The target is the FHA domain-containing protein from Microbacteriaceae, and the binder is a nanobody of 122 residues. Everything below about structure and strength is computed from models and interface scoring; nothing here was tested at the bench. Residues are numbered sequentially along each chain, not by an antibody scheme.

Target sequence: MTVSTPRRYHRVGVGAAAIVLDTPVIVGRRPSAPRVVTGPEPRLVAVPSRNKEVSGSHVEIRQDGSAVVVTDLRSTNGTRVTIPGRLPVALRQGESIVVLAGTIVDIGDGNHLEILPLTRIIPQEESPL

Starting nanobody: QVQLQESGGGLVQAGGSLRLSCAASGRSFSDYVIGWFRQAPGKEREFVAAVDPDGSTSYNADSVKGRFTISRDNAKNTVSLQMNSLKPEDTAVYYCAAGEYTRLSAGGYDYWGQGTQVTVSS

Folding the sequences together gives this model.
Amino acid sequence: MTVSTPRRYHRVGVGAAAIVLDTPVIVGRRPSAPRVVTGPEPRLVAVPSRNKEVSGSHVEIRQDGSAVVVTDLRSTNGTRVTIPGRLPVALRQGESIVVLAGTIVDIGDGNHLEILPLTRIIPQEESPL
Amino acid sequence: QVQLQESGGGLVQAGGSLRLSCAASGRSFSDYVIGWFRQAPGKEREFVAAVDPDGSTSYNADSVKGRFTISRDNAKNTVSLQMNSLKPEDTAVYYCAAGEYTRLSAGGYDYWGQGTQVTVSS
């Protein structure tokens, strides 16, 4: 954990929203907070699931340093990840994988989450050159 | 179709350094994520560090962040793990592995080396 305010964050696109990964984000049909919270409280993001393909708490997306880590929360129907330029891969239940910006995370019922590029914080003293 | 061989293990005092090497033979080494895992006696094999196929992105386990540096040289088909500030809890057999994705568990890596012993004395 840094002493100062975080400088650069990825966002995750969920529906029309772009959510900053300054805390873990849990996405699901009706997500709930973990029983034990050992860091910043996660943001809970509900998505529609007409066919109930999306588990209550389906996937966690978090930032670790500059890396984005996707964790399947032991979903019933699985989490599928497509890193740019690579074939889709299904996560094992409870598995964590490191991904890149542009990655699509498919959790079912048309819910495709997108890992967005780092958002830069421009320091006050940055030269305009 | 990739064969991996680790080297550089040995005995070192706490606070010391070692550099592990993973040499690959076979085609398409540069297509793989290369990871290092370790297994201490009585423990499961755990993720240590990984580097993307082009070497531009790496990821380290929390327990080794700031102390270990992974790098690769695709022209020589090698990956190195520089281990600094070694602690007794770093004692383990270290394995290199190759796979398509940076998975944080050993399952899903396609190719494995034979391992090299690292022992850190107090």
């Amino acid at each position: 954990m840094t002493v100062s305010t975080p400088r650069r964050y990825h966002r995750v696109g969920v529906g029309a929203a772009a959510i900053v990964l300054d805390t873990p984000v849990i996405v699901g049909r009706r997500p709930s907070a973990p029983r034990v919270v050992t860091g910043p409280e996660p943001r809970l993001v509900a998505v529609p699931s007409r066919n109930k393909e999306v588990s209550g708490s389906h996937v966690e997306i978090r930032q670790d340093g500059s890396a984005v880590v996707v964790t399947d929360l032991r979903s019933t129907n699985g989490t599928r990840v497509t890193i740019p330029g690579r074939l889709p891969v299904a996560l094992r239940q409870g598995e964590s994988i490191v991904v890149l910006a542009g990655t699509i995370v498919d959790i079912g019922d048309g819910n495709h989450l997108e890992i967005l590029p780092l958002t830069r914080i421009i320091p006050q003293e940055e030269s305009p050159l | 179709q990739v064969q991996l061989q680790e080297s550089g293990g040995g005995l070192v005092q706490a606070g010391g350094s070692l550099r592990l090497s993973c040499a690959a033979s076979g085609r398409s080494f540069s297509d793989y994520v290369i990871g290092w895992f370790r297994q201490a006696p009585g423990k499961e094999r755990e993720f240590v560090a990984a580097v993307d196929p082009d070497g531009s992105t790496s990821y380290n386990a929390d327990s080794v962040k700031g102390r270990f540096t992974i790098s690769r040289d695709n022209a020589k088909n090698t990956v190195s793990l520089q281990m600094n500030s070694l602690k007794p809890e770093d004692t383990a057999v270290y394995y290199c592995a190759a796979g398509e994705y940076t998975r944080l568990s050993a399952g899903g890596y396609d190719y494995w080396g034979q391992g090299t012993q690292v022992t850190v004395s107090s």

The starting design leans on the target mainly with its CDR3, helped by CDR2. In CDR3, Y101 packs against I83, R86, V89 and I97 of the target, and its side chain hydrogen-bonds to the backbone of L87. T102 and L104 pair backbone to backbone with the target's V98 and S96, while the backbones of E100 and G107 reach R86 and R92. In CDR2, Y59 covers D64, A67, V69 and V98 and hydrogen-bonds to D64. Nearby, the binder's K65 forms a salt bridge with D64, although the binder's D62 brings a like charge close to it.

### P53R + R103L

P53, in CDR2, only grazes the target's R86. R103, in CDR3, forms a salt bridge with E95 but also sits near the like-charged R92. Does changing both leave the binding affinity of the binder intact?

No, it is predicted to increase, and this mutant becomes the template. L103 now packs on E95 and I97, and S105 gains a hydrogen bond to E95. R53 sits close to R86, a like charge. A plausible reason for the gain is that leucine suits nonpolar I97 and no longer crowds R92, but the pair was tried together, so neither change earns sole credit.

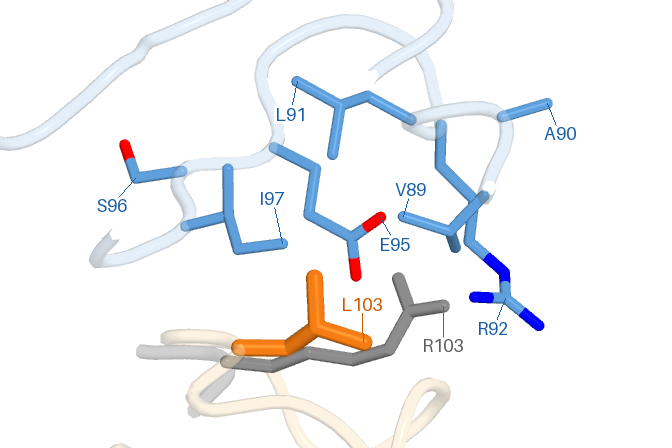
R103L in close-up, with the old side chain gray, the new one orange and target residues, including R92, E95 and I97, in blue. Dashes in these pictures mark polar contacts in a single prediction; the text counts only contacts that most of the models share.

### Y59R + Y101F + G107S

In the template, Y59 hydrogen-bonds to the target's R62 and D64 and packs on D64, A67, V69 and V98. Y101 packs on R86, V89 and I97 and bonds to the backbone of L87. G107's backbone bonds to R92. What's the binding verdict on changing all three?

Unfavorable: much weaker predicted binding, so the template stays. The model finds no reliable placement for this mutant, so its new contacts can't be read. One likely problem is that R59 brings positive charge toward R62, while F101 has no hydroxyl with which to bond to L87.

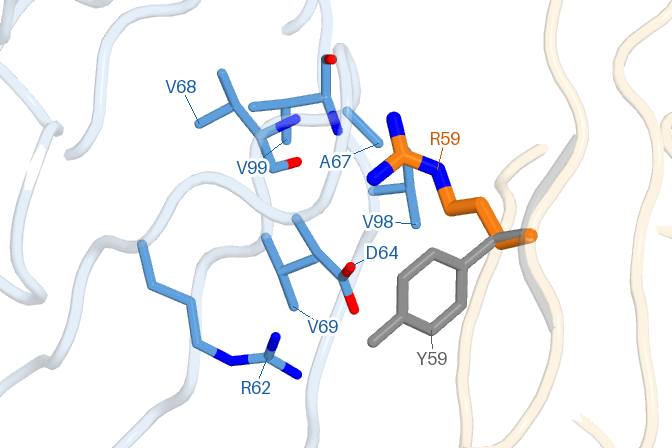
Y59R laid onto the earlier design's pose, near R62, D64, A67 and V69 of the target.

### S105A

S105, in CDR3, hydrogen-bonds to the target's E95 and packs against it. I need a binder at least as good as the template. Does the S105A mutant clear that bar?

No, it is predicted to fall short, and the template is kept. A105 makes only slight contact with E95. This change stands alone, so the loss belongs to it: alanine has no hydroxyl, and the lost hydrogen bond is the probable cause.

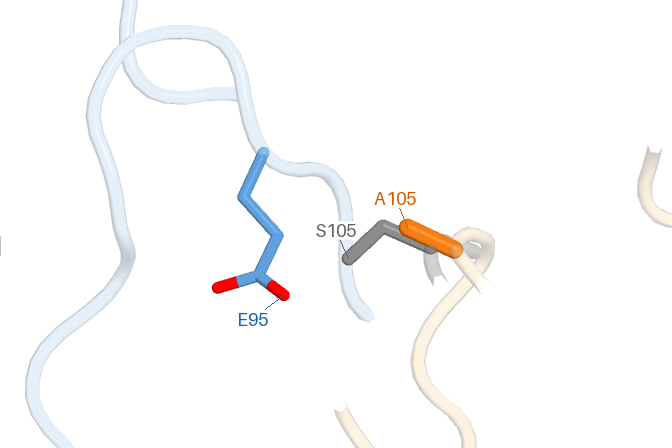
S105A in close-up, beside the target's E95.

### Y59F + E100I

Phenylalanine is tyrosine without the hydroxyl, so Y59F tests the hydrogen bonds to R62 and D64 while keeping the ring. Alongside it, E100, whose backbone bonds to R86, becomes isoleucine. Does the pair leave the binding affinity intact?

No, affinity is predicted to drop sharply, and the template is unchanged. F59 still packs on D64, A67, V69 and V98, but both of its hydrogen bonds are gone. I100 barely meets R86. Losing polar contacts at both positions probably hurts, though the trial can't divide the blame.

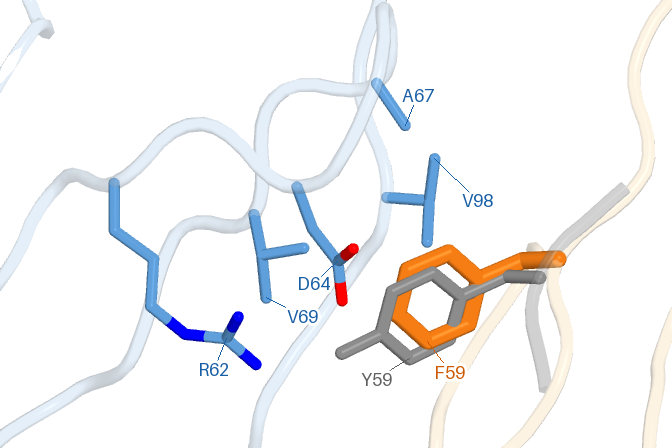
Y59F in close-up, with R62, D64, A67, V69 and V98 of the target.

### Y59E + S105D

Here Y59, with its bonds to R62 and D64 and its nonpolar packing, becomes an acid. So does S105, which bonds to E95. What's the binding verdict?

Unfavorable: far weaker binding is expected, and the template holds. No dependable pose emerges. Both new acids would face target acids, D64 and E95, so charge repulsion is a reasonable suspect.

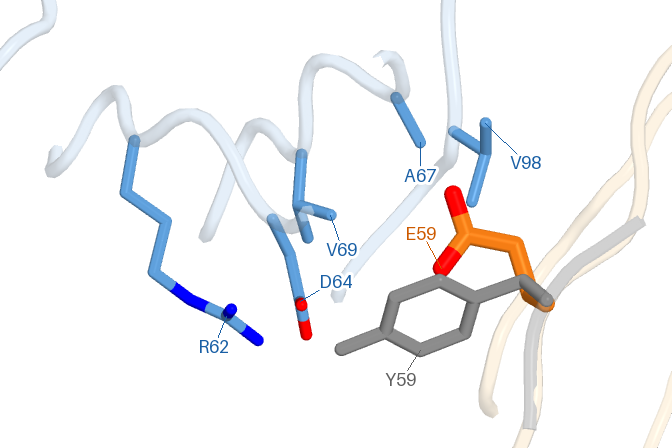
Y59E laid onto the earlier design's pose, near R62, D64, A67, V69 and V98 of the target.

### R53D + T57D

R53 sits near the like-charged R86 of the target, and T57, also in CDR2, makes no steady contact. An aspartate at 53 would offer R86 an opposite charge. Does this double mutant at least match the template?

No, it is predicted to fall far short, and the template remains. D53 does form a salt bridge with R86, yet that doesn't rescue the design. D57 lies at the edge of L100, where a charge beside a nonpolar side chain may be costly.

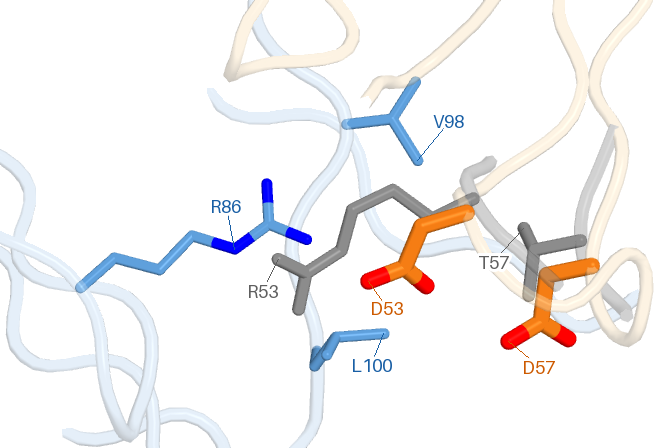
R53D and T57D in close-up, with R86, V98 and L100 of the target.

### Y59E + T102Y

Y59E returns with a different partner. T102 pairs backbone to backbone with the target's V98 and packs on it; tyrosine is much bulkier. Does this combination leave the binding affinity intact?

No, the model expects a large drop, so the template carries on. Again the mutant's placement is too uncertain to read contacts from. An acid at 59 near D64 is a likely liability, but the bulk at 102 could matter too.

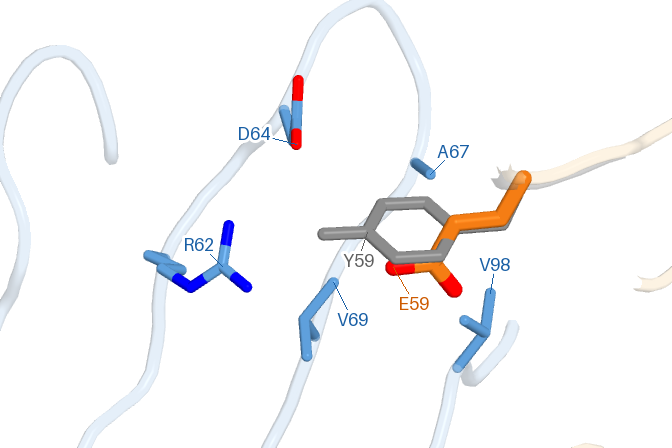
Y59E laid onto the earlier design's pose, near R62, D64, A67, V69 and V98 of the target.

### V33A

V33, in CDR1, touches the target's R86 only lightly. Alanine trims it to a smaller nonpolar side chain. What's the binding verdict on this single change?

Unfavorable: weaker predicted binding, and the template stays in place. A33 no longer makes steady contact with the target. The smaller side chain probably gives up what little contact V33 had.

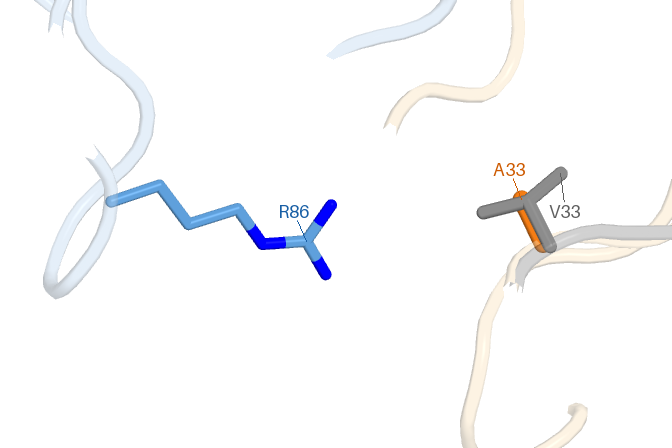
V33A in close-up, near the target's R86.

### R53P + Y59K + L103R

Two of these changes restore residues of the starting design: R53, near R86, returns to proline, and L103, packed on E95 and I97, returns to arginine. The third swaps Y59, with its bonds to R62 and D64, for lysine. Does the mutant clear the template's bar?

No, by prediction it lands far below, and the template is retained. The pose can't be trusted in detail. K59 could attract D64, but it would also put a positive charge near R62 and give up the aromatic ring, a likely poor trade.

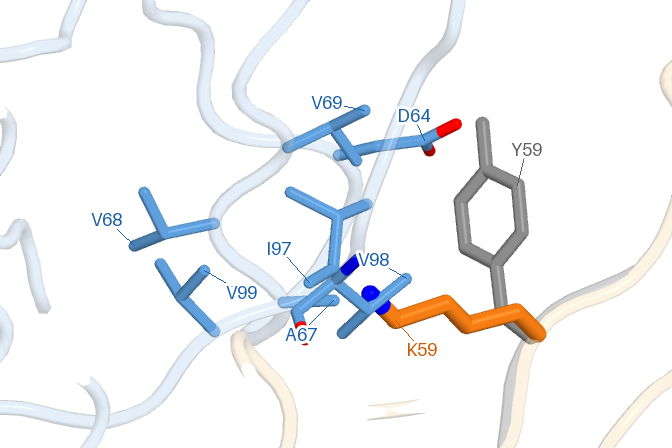
Y59K laid onto the earlier design's pose, near D64, A67, V69 and V98 of the target.

### L103N + G107D

L103 packs on the target's E95 and I97, and G107's backbone bonds to R92. Asparagine makes the first position polar; aspartate gives the second a charge opposite to R92's. Does the pair leave affinity intact?

No, it is predicted to fall steeply, and the template survives. The pose shifts: N103 packs only on I97, D107 merely brushes R92, and S105 loses its bond to E95. Polar asparagine is probably a poorer match for I97 than leucine was.

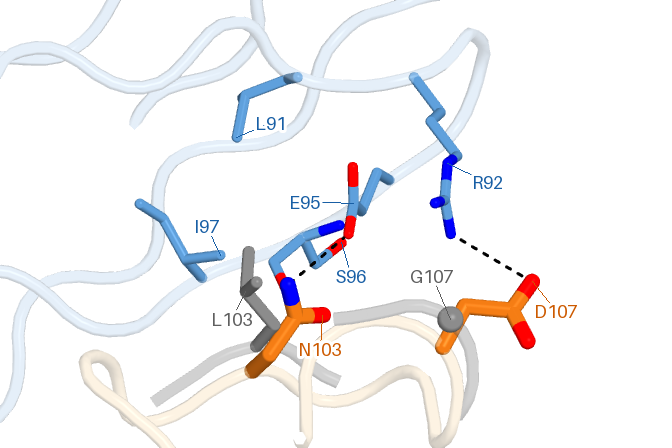
L103N and G107D in close-up, with R92, E95, S96 and I97 of the target.

### T57L + Y101I + G107Q

T57 has no steady contact. Y101 packs on R86, V89 and I97 and bonds to L87's backbone, while G107's backbone bonds to R92. What's the binding verdict on replacing all three?

Unfavorable: much weaker binding is predicted, and the template doesn't change. The modelled binder now sits elsewhere on the target, with L57 against P48, I101 against V14, A17 and V45, and Q107 near T23, E41, P42 and R43. Isoleucine lacks tyrosine's ring and hydroxyl, which may weaken its hold on the original site.

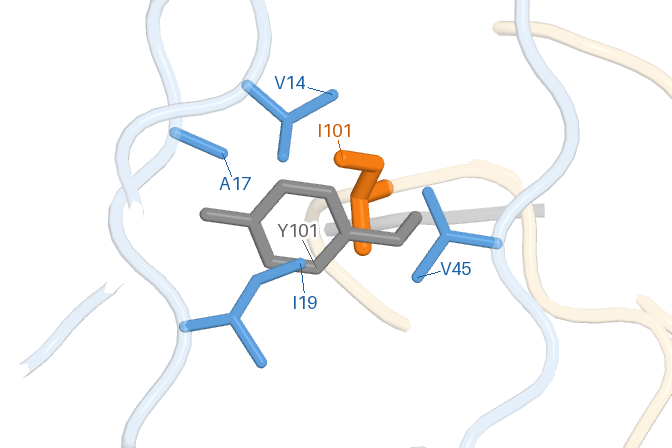
Y101I in the new pose with the old binder laid onto it, near V14, A17, I19 and V45 of the target.

### Y109W

Y109 is in CDR3 but makes no steady contact with the target. Tryptophan is a larger aromatic. Is this single mutant at least as good as the template?

Yes, and it is predicted to surpass it, so Y109W is carried forward. W109 doesn't touch the target steadily either, so the contacts don't explain the gain.

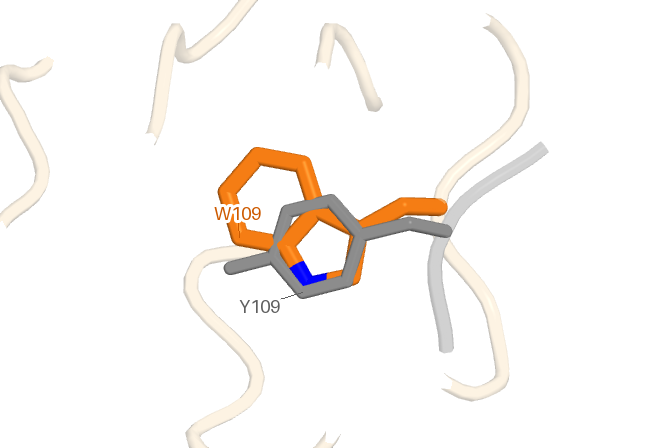
Y109W in close-up, with no target residue near enough to be drawn.

### D52S + Y101S + G108A

D52, in CDR2, forms a salt bridge with the target's R86. Y101 makes its usual contacts with R86, V89, I97 and L87, and G108 lies lightly against R92. Does changing all three leave the binding affinity intact?

No, a large loss is predicted, and the template stands. The mutant has no well-defined pose. Serine at 52 can't replace the salt bridge, and serine at 101 is too small to replace the ring, so either could plausibly contribute.

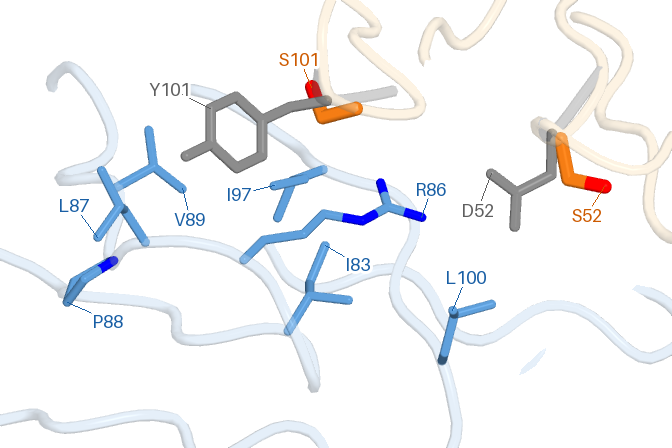
D52S and Y101S laid onto the earlier design's pose, near R86, L87, V89 and I97 of the target.

### Y59N + Y101N + L103Y

Both interface tyrosines become asparagine: Y59, over D64, A67, V69 and V98, and Y101, over R86, V89 and I97. L103, on E95 and I97, becomes tyrosine. What's the binding verdict?

Unfavorable: binding is expected to be far weaker, and the template is kept. The model commits to no clear arrangement. Small, polar asparagines probably make poor substitutes for aromatic rings on these nonpolar patches.

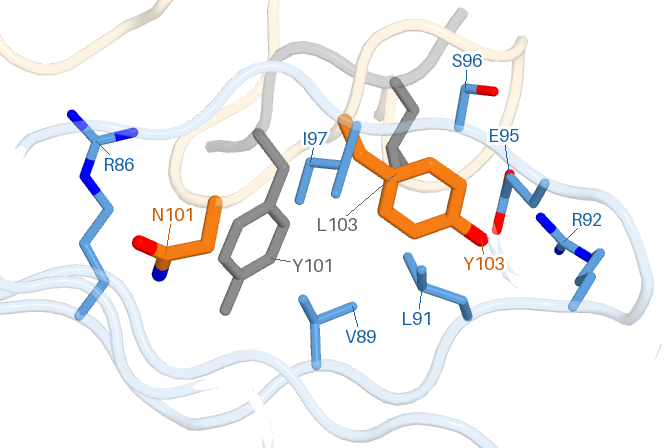
Y101N and L103Y laid onto the earlier design's pose, near R86, V89, R92, E95 and I97 of the target.

### E100Q + Y101R + T102D

Three neighbors in CDR3 change at once. E100's backbone bonds to R86, Y101 packs on R86, V89 and I97 and bonds to L87, and T102 pairs with V98. Can this mutant match the template?

No, it is predicted to miss by a wide margin, and the template persists. Its contacts can't be assigned reliably. R101 would bring positive charge toward R86, and D102 would set a charge against nonpolar V98, both likely mismatches.

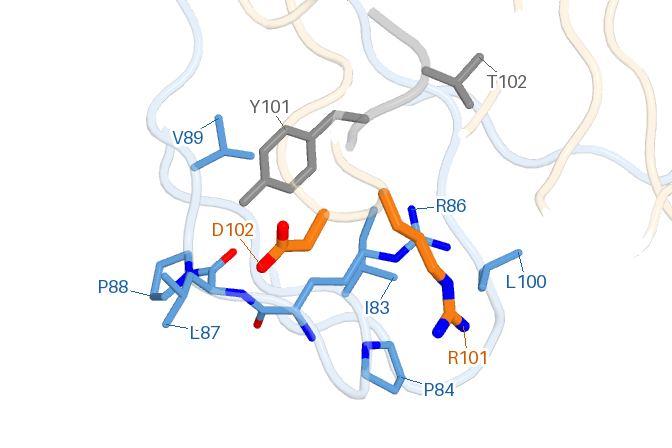
Y101R and T102D laid onto the earlier design's pose, near R86, L87, V89 and L100 of the target.

### R53I + L104F

R53 now packs on R86 despite the like charge. L104 pairs backbone to backbone with the target's S96 and packs on it. Does replacing them with isoleucine and phenylalanine leave affinity intact?

No, affinity is predicted to drop heavily, and the template is unaltered. Yet F104 keeps the backbone pairing and adds packing on V69 and V98, while S105 gains packing on E95. I53 hardly meets R86, but the contacts as a whole don't account for so large a loss.

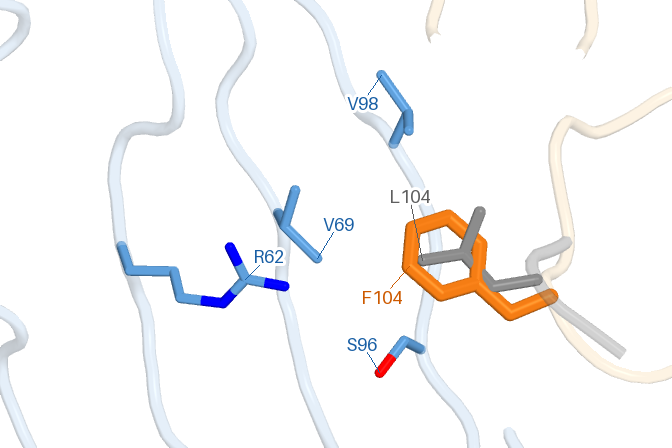
L104F in close-up, with R62, V69, S96 and V98 of the target.

### T57V + T102M + A106S

T57 and A106 make no steady contact with the target. T102 pairs backbone to backbone with V98 and packs on it. What's the binding verdict on this trio?

Favorable: stronger predicted binding, and the trio joins the template. V57 now packs on L100, and M102 keeps both the pairing and the packing at V98. S106 still touches nothing steadily, and Y59 loses its packing on A67. Nonpolar V57 meeting nonpolar L100 is a likely help, but the three changes aren't separated.

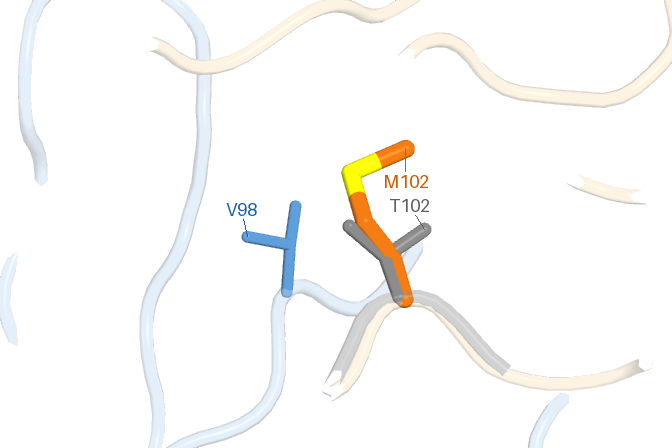
T102M in close-up, beside the target's V98.

### S58D + Y59W + Y101A

S58, in CDR2, lightly touches the target's A67. Y59 bonds to R62 and D64 and packs on D64, V69 and V98; Y101 still covers R86, V89 and I97 and bonds to L87. Does this triple mutant hold the template's level?

No, it is predicted to fall well below, and the template is left as it was. No firm pose supports a contact-by-contact reading. W59 keeps an aromatic ring but lacks tyrosine's hydroxyl, and A101 loses its ring altogether, so both swaps may cost contacts.

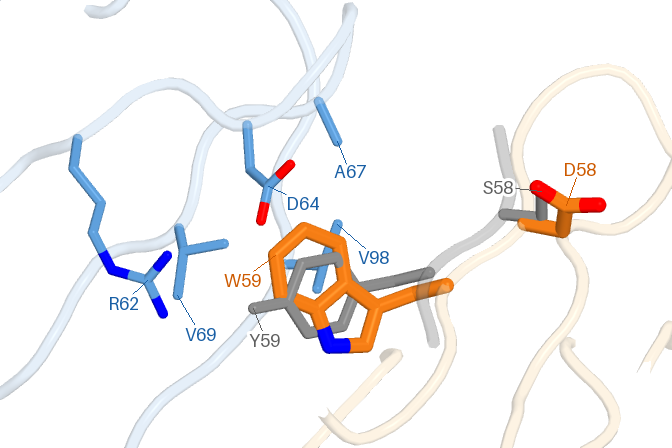
S58D and Y59W laid onto the earlier design's pose, near R62, D64, A67, V69 and V98 of the target.

### The best design

The overall best is the template that came out of T57V + T102M + A106S. It also carries P53R, R103L and Y109W, and it is predicted to bind far more strongly than the starting design.

Final nanobody: QVQLQESGGGLVQAGGSLRLSCAASGRSFSDYVIGWFRQAPGKEREFVAAVDRDGSVSYNADSVKGRFTISRDNAKNTVSLQMNSLKPEDTAVYYCAAGEYMLLSSGGWDYWGQGTQVTVSS

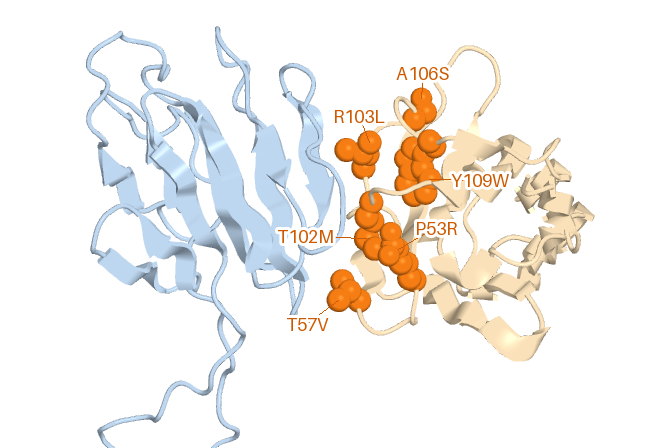
The whole final complex, with the target pale blue, the binder pale orange and the side chains that differ from the start shown as orange spheres.

### What this target wants from a binder

The predictions favor two tyrosines as anchors. Y59 combines a ring over V69 and V98 with hydrogen bonds to R62 and D64; Y101 packs on R86, V89 and I97 and bonds to L87's backbone. Every replacement tried at either position came out far worse, whether charged, small and polar, nonpolar or aromatic. Each came with other changes, though, so the evidence is consistent rather than isolated.

Around them, the predictions favor a nonpolar side chain at 103 against I97, and they favor valine at 57 beside L100 and methionine at 102 on V98, all with the doubt that comes from combined changes. S105 is clearer: its hydrogen bond to E95 seems worth keeping, since alanine alone weakens the prediction. V33A alone does too, so even a light contact can count. D52, with its salt bridge to R86, and G107, with its backbone bond to R92, also look best left alone, though neither was tested singly.

What to avoid is mostly mismatch: acids facing D64 or E95, or charges set against V98 or L100. A new contact is no guarantee either, as D53's salt bridge and F104's extra packing show. And Y109W, a gain without any steady target contact, is a reminder that the contacts don't tell the whole story.